The target was a bacterial secondary thiamine-phosphate synthase enzyme.

Target sequence: MDVIEVSSQRRRQLVDVTTFIQEAVAASGVTDGICHVAVPHTTAAVLLNENADPAVGEDILNALTAVLPTISWRHSEGNSDAHFLSTLVGHSVAVPISTSELSLGRWQAVYLLELDGPRRREIWVTCLRA

Starting nanobody, numbered sequentially along the chain: QVQLVESGGGLVQPGGSLRLSCAASRSLSDLYLMGWYRQAPGKERESVASHFTSRPPAYADSVKGRFTISRDNAKNTVYLQMNSLKPEDTAVYYCTTHEYGARRSSWGQGTQVTVSS

In silico complex, binder last:
């Protein structure tokens, strides 16, 4: 397992981490297999989405804010919105490895979704041979 | 799309040295994960050396201590210094890189390295 550290700069932010994951895949020596990417946090998530048009990321963040329920949160730290959104999005993805590189669709990037930043976050990368 | 041109291959005696060059058609600051792969006859293509932006370079176990990857940003060129060459190093050597934002690696045409006595 490889551990990558990244810093977020805003409360809610999509951080493109594709470069870091691709370098971890190359360093693993796995030519064909599965790259599992996990965030070991309860207020952050990981996802695959478009990096070609920056408006897509802005729309995702705005939509995530808009789906928050108007309820009385009971968690005393005041970040229940981050816990809720991280649960909806999820904290791991699996991406194929082929020819020693991460296999992504033309528009796909791997994003850390920060939901309670700015913070220092870990990304756990495990490459499994097929 | 970045273009890569390898040079420096040739015929060399065992124990000899060669330096491969890979010239890129754009600034190395626009590129990451520059590396060298090789393919010997009848074998699958294998990674030889990789230059990373976020960690130290990596080498195949079979070339550690003998091969060194380096770069010259002013010349947009990546090098593979190959010392103490062995017959099993005989292969076509390919330069590869990723562009930021691209999904596919870019590859050169390859340069032949032949180590024979």
């Amino acid at each position: 397992m490889d551990v990558i550290e990244v810093s977020s700069q805003r409360r809610r932010q999509l951080v493109d981490v594709t470069t870091f994951i691709q370098e971890a895949v190359a360093a693993s020596g796995v030519t064909d297999g599965i790259c599992h990417v996990a965030v070991p946090h309860t207020t952050a998530a990981v996802l695959l989405n478009e990096n070609a048009d920056p408006a897509v990321g802005e729309d995702i963040l705005n939509a995530l804010t808009a789906v928050l329920p108007t309820i009385s949160w009971r968690h005393s730290e005041g970040n229940s919105d981050a816990h809720f959104l991280s649960t909806l999005v999820g904290h791991s993805v699996a991406v194929p490895i082929s020819t020693s590189e991460l296999s992504l669709g033309r528009w796909q990037a791997v994003y850390l979704l920060e939901l309670d930043g700015p913070r220092r976050r870990e990304i756990w990368v495990t490459c499994l041979r097929a | 799309q970045v273009q890569l041109v390898e040079s420096g291959g040739g015929l060399v005696q065992p124990g000899g040295s060669l330096r491969l060059s890979c010239a890129a058609s754009r600034s190395l600051s626009d590129l990451y994960l520059m590396g060298w792969y090789r393919q010997a006859p009848g074998k699958e293509r294998e990674s030889v050396a990789s230059h990373f932006t976020s960690r130290p370079p990596a080498y195949a176990d079979s070339v550690k201590g003998r091969f060194t990857i380096s770069r010259d940003n002013a010349k947009n060129t990546v090098y593979l210094q190959m010392n103490s060459l062995k017959p099993e190093d005989t292969a076509v050597y390919y330069c590869t890189t990723h562009e930021y934002g691209a999904r596919r690696s870019s590859w050169g045409q390859g340069t032949q390295v032949t180590v024979s006595s």

All structures and binding effects described here were predicted by computation, and none was measured.

The first design carried p.Thr53Ser/p.His98Phe. In the starting nanobody, the initial baseline, Thr53 in CDR2 hydrogen-bonded to target Glu23 through both backbone and side chain, and His98 in CDR3 hydrogen-bonded to target Glu101. The pair was predicted to diminish binding greatly. No reliable complex emerged, and the effects of the two mutations could not be separated.

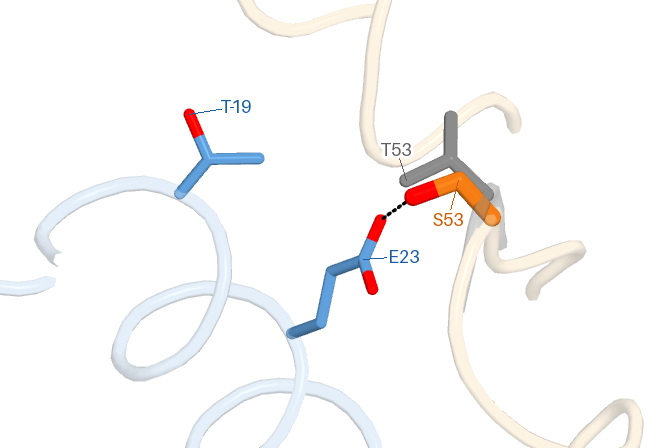
The p.Thr53Ser site, with the old side chain in gray, the new one in orange, and target Thr19 and Glu23 in blue. Dashes in these pictures mark polar contacts in a single prediction; a bond that most other predictions lack is treated as absent in the text.

Next came p.Leu33Arg/p.Thr53Ser/p.Ser54Arg. Leu33 in CDR1 rested on target Ala26, Thr53 and Ser54 both bonded to target Glu23, and Ser54 also lay against target Phe20. The modelled interaction got much weaker, with no dependable pose. Two long arginines may have been hard to fit so close to the target helix.

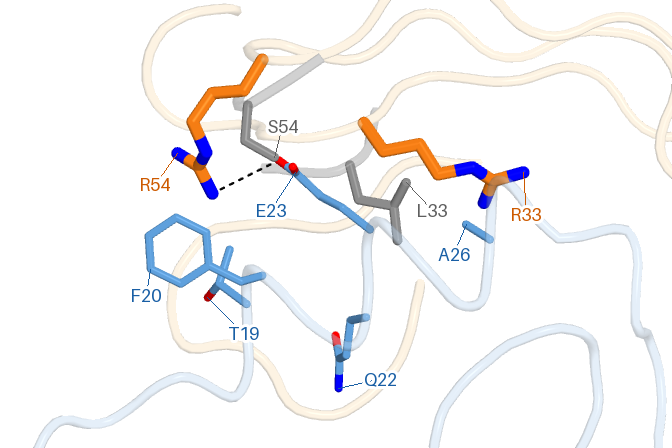
The p.Leu33Arg/p.Ser54Arg mutations beside target Thr19, Phe20, Gln22, Glu23 and Ala26.

In p.Thr53Ser/p.Arg104Pro, the threonine bonded to target Glu23 was replaced along with a CDR3 arginine that only grazed target Glu101. Predicted binding diminished sharply. The nanobody could not be placed with confidence, leaving no contacts to explain why.

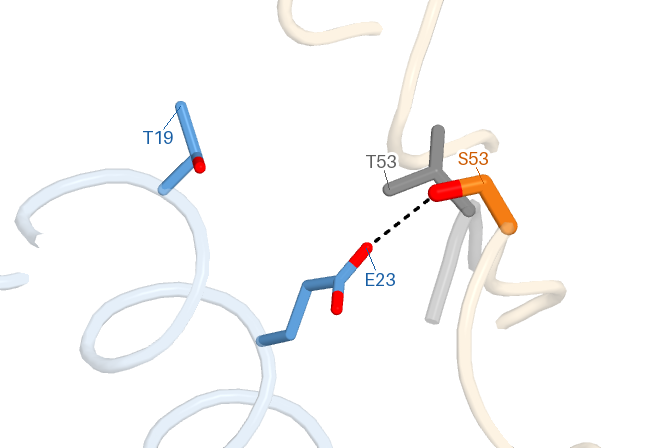
The p.Thr53Ser mutation near target Thr19 and Glu23.

The design p.Ser50Asn/p.Thr53Ser/p.Arg104Pro repeated that pair and also changed Ser50, a CDR2 residue with no lasting target contact. It was predicted to boost binding and became the baseline. Ser53 kept both bonds to target Glu23. Leu33 gained contact with target Glu23, Ala58 with target Ala27, and Arg103 with the backbone of target Gly105, while His98 lost its bond to target Glu101. Asn50 was the only difference from the preceding design, so it accounted for the recovery. Since it merely brushed target Ala26, it may have acted by shaping CDR2.

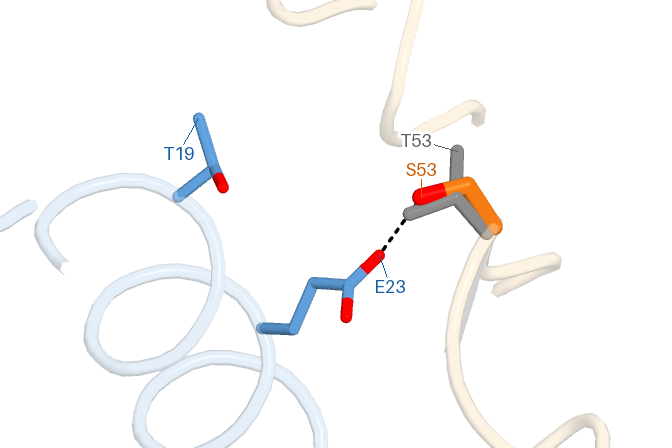
Target Thr19 and Glu23 around p.Thr53Ser.

The mutations p.Ser54Val/p.Tyr100Ser replaced the serine that met target Phe20 and Glu23 and a CDR3 tyrosine lying on target Thr19. The modelled interaction got weaker. Val54 made no steady contact, and Ser100 hardly reached Thr19. Tyr32 and Leu33 also lost some packing on the helix, although new contacts appeared, including a salt bridge from Arg55 to target Glu23. These probably did not make up for the missing serine hydroxyl and tyrosine ring.

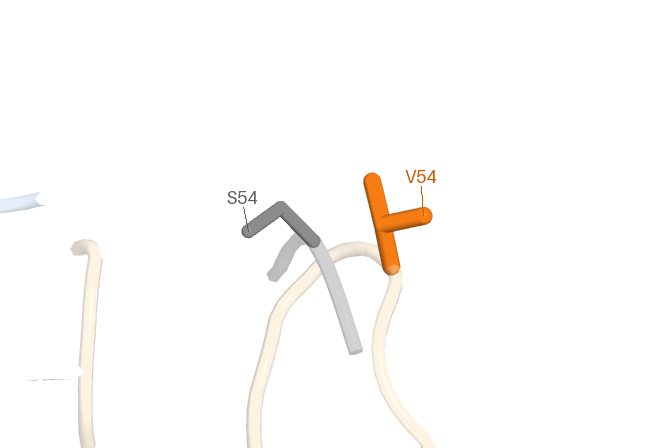
The p.Ser54Val site, with the old binder laid onto the new pose.

With p.Asn50Ser/p.Ser54Thr, the asparagine brushing target Ala26 reverted, and the serine at target Phe20 and Glu23 gained a methyl group. This was predicted to diminish binding severely, and no credible pose was found. The result fitted a supporting role for Asn50, though crowding by Thr54 could also have contributed.

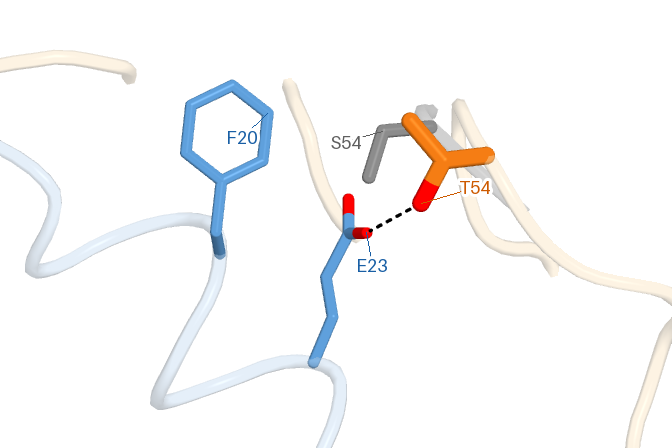
The p.Ser54Thr mutation next to target Phe20 and Glu23.

The following design was p.Tyr32Ser/p.Phe52Ser/p.Pro104Gly. Tyr32 in CDR1 covered target Thr19, Gln22 and Glu23, Phe52 in CDR2 covered target Glu23, Ala26 and Ala27, and Pro104 skimmed target Glu101. The modelled interaction became far weaker and its geometry uncertain. Serines presumably could not cover the helix as the two rings had, and glycine may have loosened CDR3.

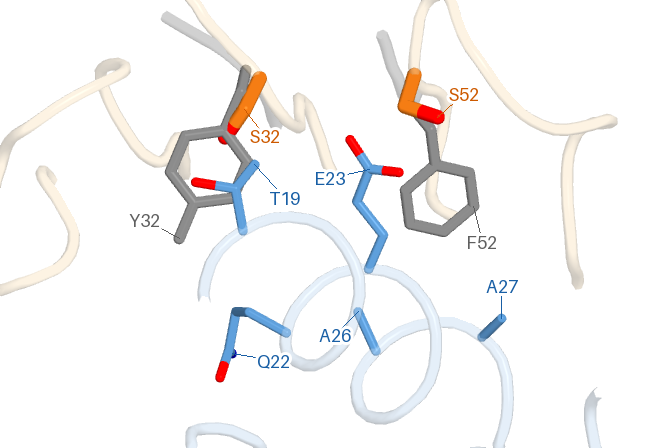
The p.Tyr32Ser/p.Phe52Ser mutations along target Thr19, Gln22, Glu23, Ala26 and Ala27.

In p.Leu31Val/p.Ser105Gly, the CDR1 leucine had no regular target partner, whereas the CDR3 serine bonded to target Glu101 through backbone and side chain. A boost in binding was predicted, and both mutations joined the baseline. Gly105 kept the backbone bond, His98 regained its bond to Glu101, Pro104 settled against that glutamate, and binder Trp107 met target Thr99. The contacts of Leu33 with target Glu23 and Ala58 with target Ala27 lapsed. Glycine may have let CDR3 sit closer, but an indirect effect of Val31, still off the interface, could not be excluded.

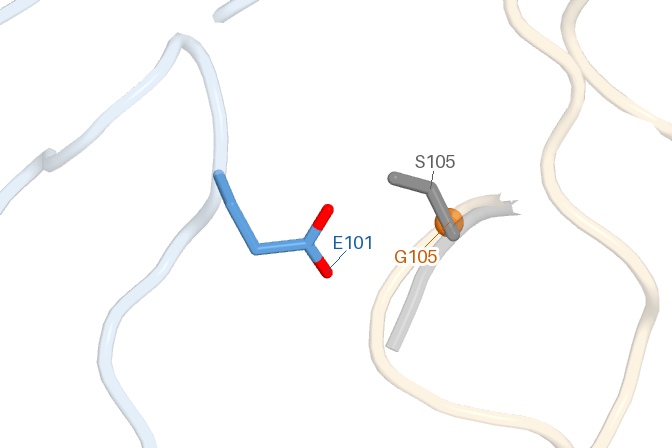
The p.Ser105Gly mutation opposite target Glu101.

Two CDR1 mutations followed, p.Asp30Asn/p.Leu33Ile. Asp30 had no consistent contact, and Leu33 leaned on target Gln22 and Ala26. The modelled interaction got stronger, making this the baseline. Ile33 added target Glu23 to those contacts and Ala58 returned to target Ala27, while the His98 bond and Pro104 packing at target Glu101 were lost. Isoleucine's branching possibly suited the helix better, though Asn30, which made no steady contact, also removed a negative charge from a binder facing an acidic patch.

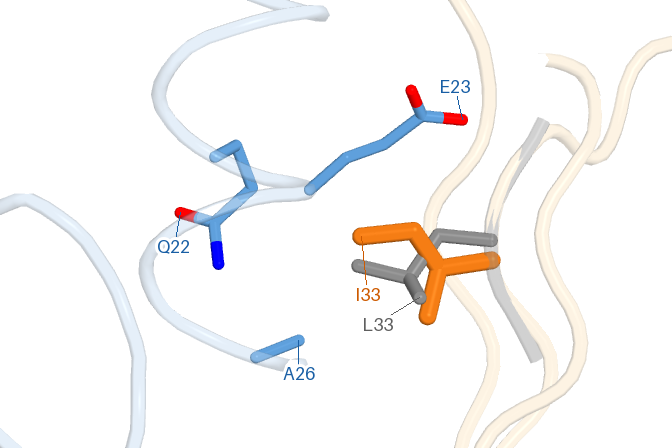
The p.Leu33Ile mutation with target Gln22, Glu23 and Ala26.

The design p.Ile33Val/p.Ser53Gly shortened the isoleucine on target Gln22, Glu23 and Ala26, and the serine that by now bonded to Glu23 only through its backbone. Predicted binding diminished greatly, and no trustworthy complex remained. Reduced packing, a more flexible CDR2 or both may have been responsible.

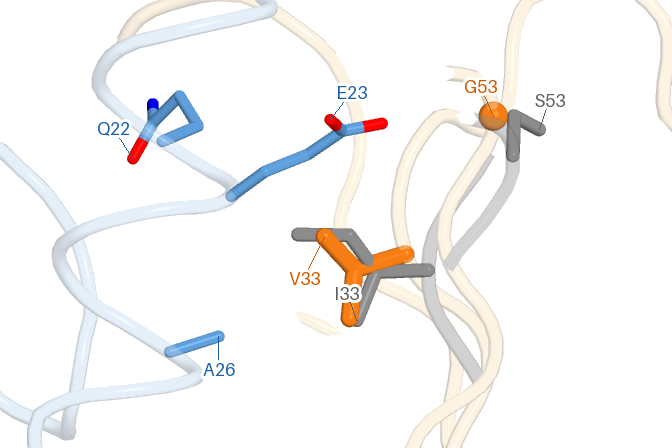
Target Gln22, Glu23 and Ala26 beside p.Ile33Val/p.Ser53Gly.

Then came p.Phe52Ile/p.Arg103Asn. Phe52 lay across target Glu23, Ala26 and Ala27, while Arg103 ran along target Leu104 and bonded to the backbone of target Gly105, Arg106 and Gln108. The modelled interaction got far weaker, without a settled pose. Asparagine was probably too short to span that backbone, and isoleucine lacked the ring's broad face, but neither was tested alone.

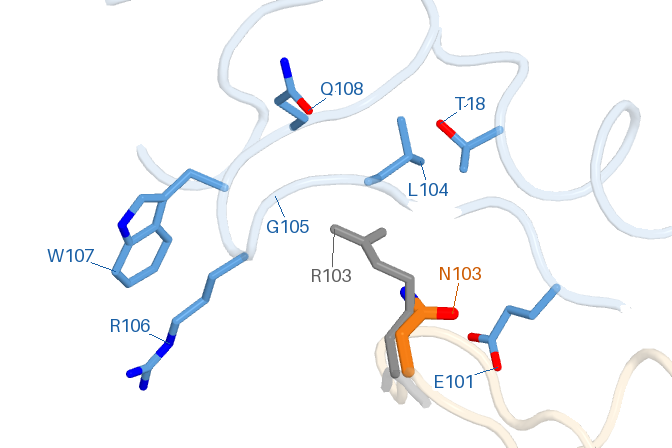
The p.Arg103Asn variant laid onto the earlier design's pose, among target residues including Leu104, Gly105, Arg106 and Gln108.

The pair p.Met34Ala/p.His98Phe changed a CDR1 methionine with no stable target contact and the histidine now resting on target Gln22. It was predicted to boost binding and was carried forward as the baseline. Phe98 packed against both Gln22 and target Glu101, and framework Tyr37 gained contact with target Thr31. The larger ring may have filled a space where histidine no longer formed a hydrogen bond, perhaps helped by room from Ala34, which stayed off the target. Phe98 had also been in the first design, so any benefit seemed to depend on context.

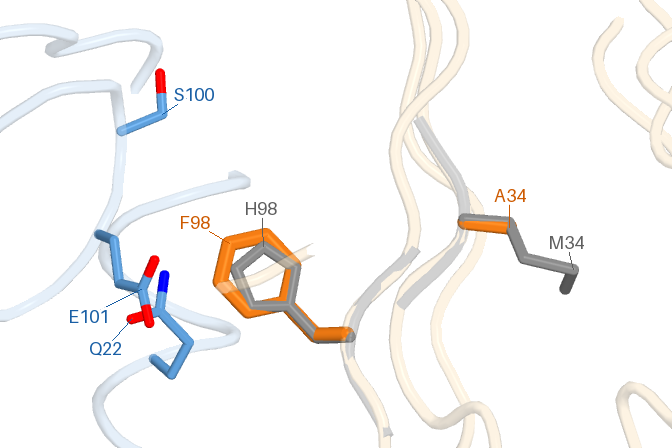
The p.Met34Ala/p.His98Phe mutations with target Gln22, Ser100 and Glu101.

In p.Ala58Gly/p.Tyr100Pro, the residues replaced had touched target Ala27 and Thr19, respectively. The modelled interaction weakened drastically, and the nanobody had no clear placement. Both mutations removed packing surface, and proline may also have distorted CDR3.

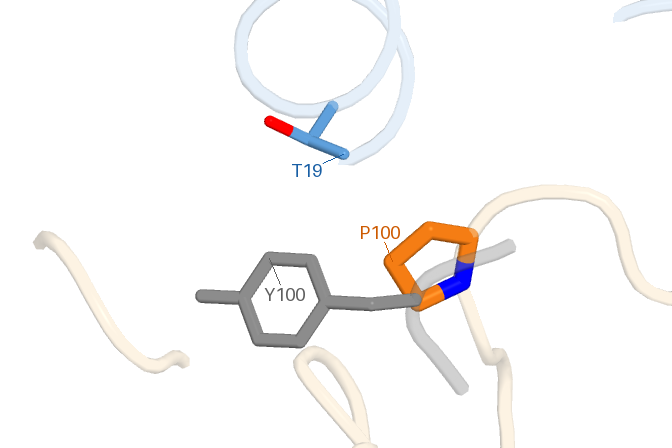
The p.Tyr100Pro mutation by target Thr19.

Another design, p.Ile33Arg/p.Tyr100Thr, altered the isoleucine on target Gln22, Glu23 and Ala26 and the tyrosine on target Thr19. It was predicted to diminish binding heavily and yielded no reliable structure. Every design with Arg33 or without Tyr100 had fallen behind, suggesting a preference for a compact hydrophobe and a ring, although other mutations were always present.

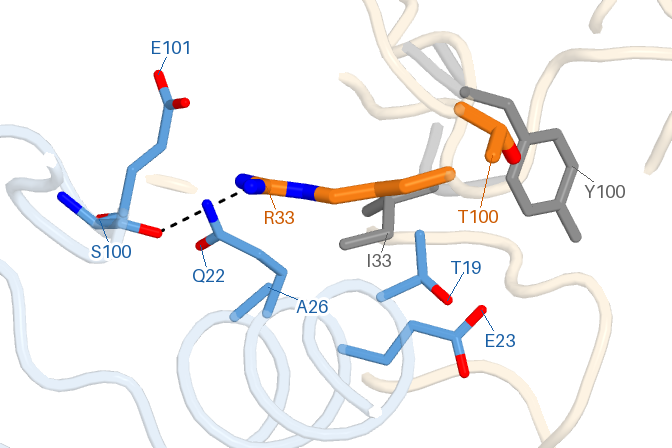
The p.Ile33Arg/p.Tyr100Thr mutations amid target Thr19, Gln22, Glu23, Ala26, Ser100 and Glu101.

The mutations p.Tyr32Gln/p.Phe98Arg exchanged two rings, the first on target Thr19, Gln22 and Glu23, the second on target Gln22 and Glu101. The modelled interaction got much weaker. Gln32 bonded to the backbone of Thr19 and Arg98 formed a salt bridge with Glu101, but Ser53 and Ser54 lost their backbone bonds to Glu23, with Ser53 using its side chain instead. Tyr37 also left target Thr31. The new polar contacts apparently did not repay the lost aromatic packing and the altered hold of CDR2.

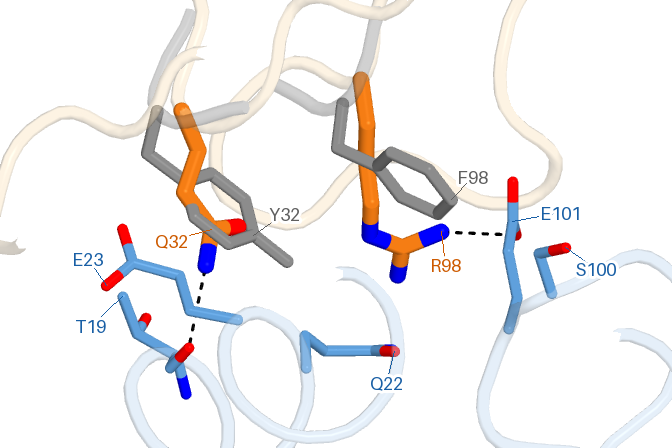
Target Thr19, Gln22, Glu23, Ser100 and Glu101 around p.Tyr32Gln/p.Phe98Arg.

With p.Asn50Ile/p.Ser53Thr, the changes fell on the asparagine grazing target Ala26 and the serine whose backbone bonded to target Glu23. Predicted binding diminished steeply, leaving no convincing pose. Because the starting complex had accommodated Thr53, the loss of Asn50 seemed the likelier cause, though its slight contact did not explain so large an effect.

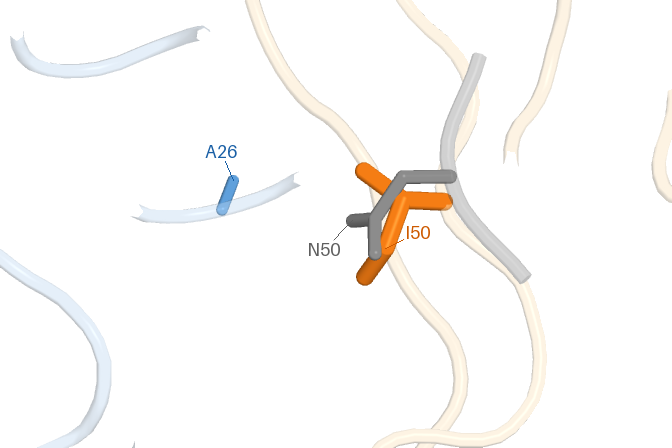
The p.Asn50Ile mutation near target Ala26.

The best design overall carried p.Asp30Asn/p.Leu31Val/p.Leu33Ile/p.Met34Ala/p.Ser50Asn/p.Thr53Ser/p.His98Phe/p.Arg104Pro/p.Ser105Gly. Its modelled interaction was far stronger than the starting nanobody's, and its interface was predicted with confidence.

Final sequence: QVQLVESGGGLVQPGGSLRLSCAASRSLSNVYIAGWYRQAPGKERESVANHFSSRPPAYADSVKGRFTISRDNAKNTVYLQMNSLKPEDTAVYYCTTFEYGARPGSWGQGTQVTVSS

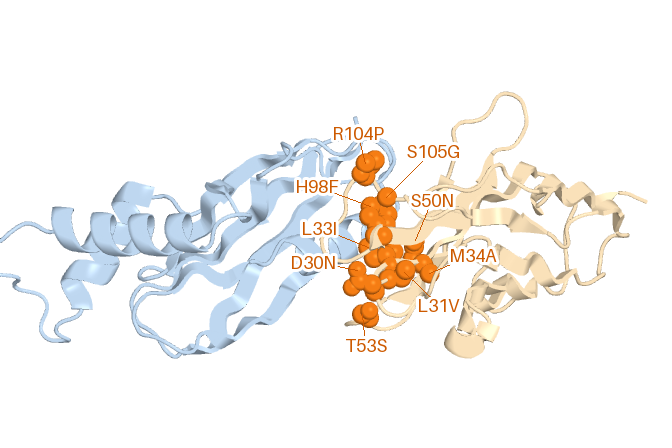
The whole final complex, with the target in pale blue, the binder in pale orange, and side chains that differ from the start as orange spheres.

Taken together, the predictions favored a binder that covered the target helix from Thr19 to Ala27 with aromatic rings at positions 32, 52 and 100, isoleucine at 33 and alanine at 58. Target Glu23 was held by the backbones of binder Ser53 and Ser54 and by the Ser54 hydroxyl, with Asn50 apparently supporting that loop and Arg55 pairing with target Asp2. Beside the helix, the favored design had Phe98 between target Gln22 and Glu101, Gly105 bonding to Glu101 through its backbone, Tyr37 on target Thr31 and Ser100, and a long Arg103 reaching the backbone of target Gly105, Arg106 and Gln108.

Although drawn from combined mutations, the predictions argued against trading the rings for smaller or non-aromatic residues, placing arginine at 33 or 98, enlarging Ser54, putting glycine at 53 or 58, shortening Arg103, or giving up Asn50.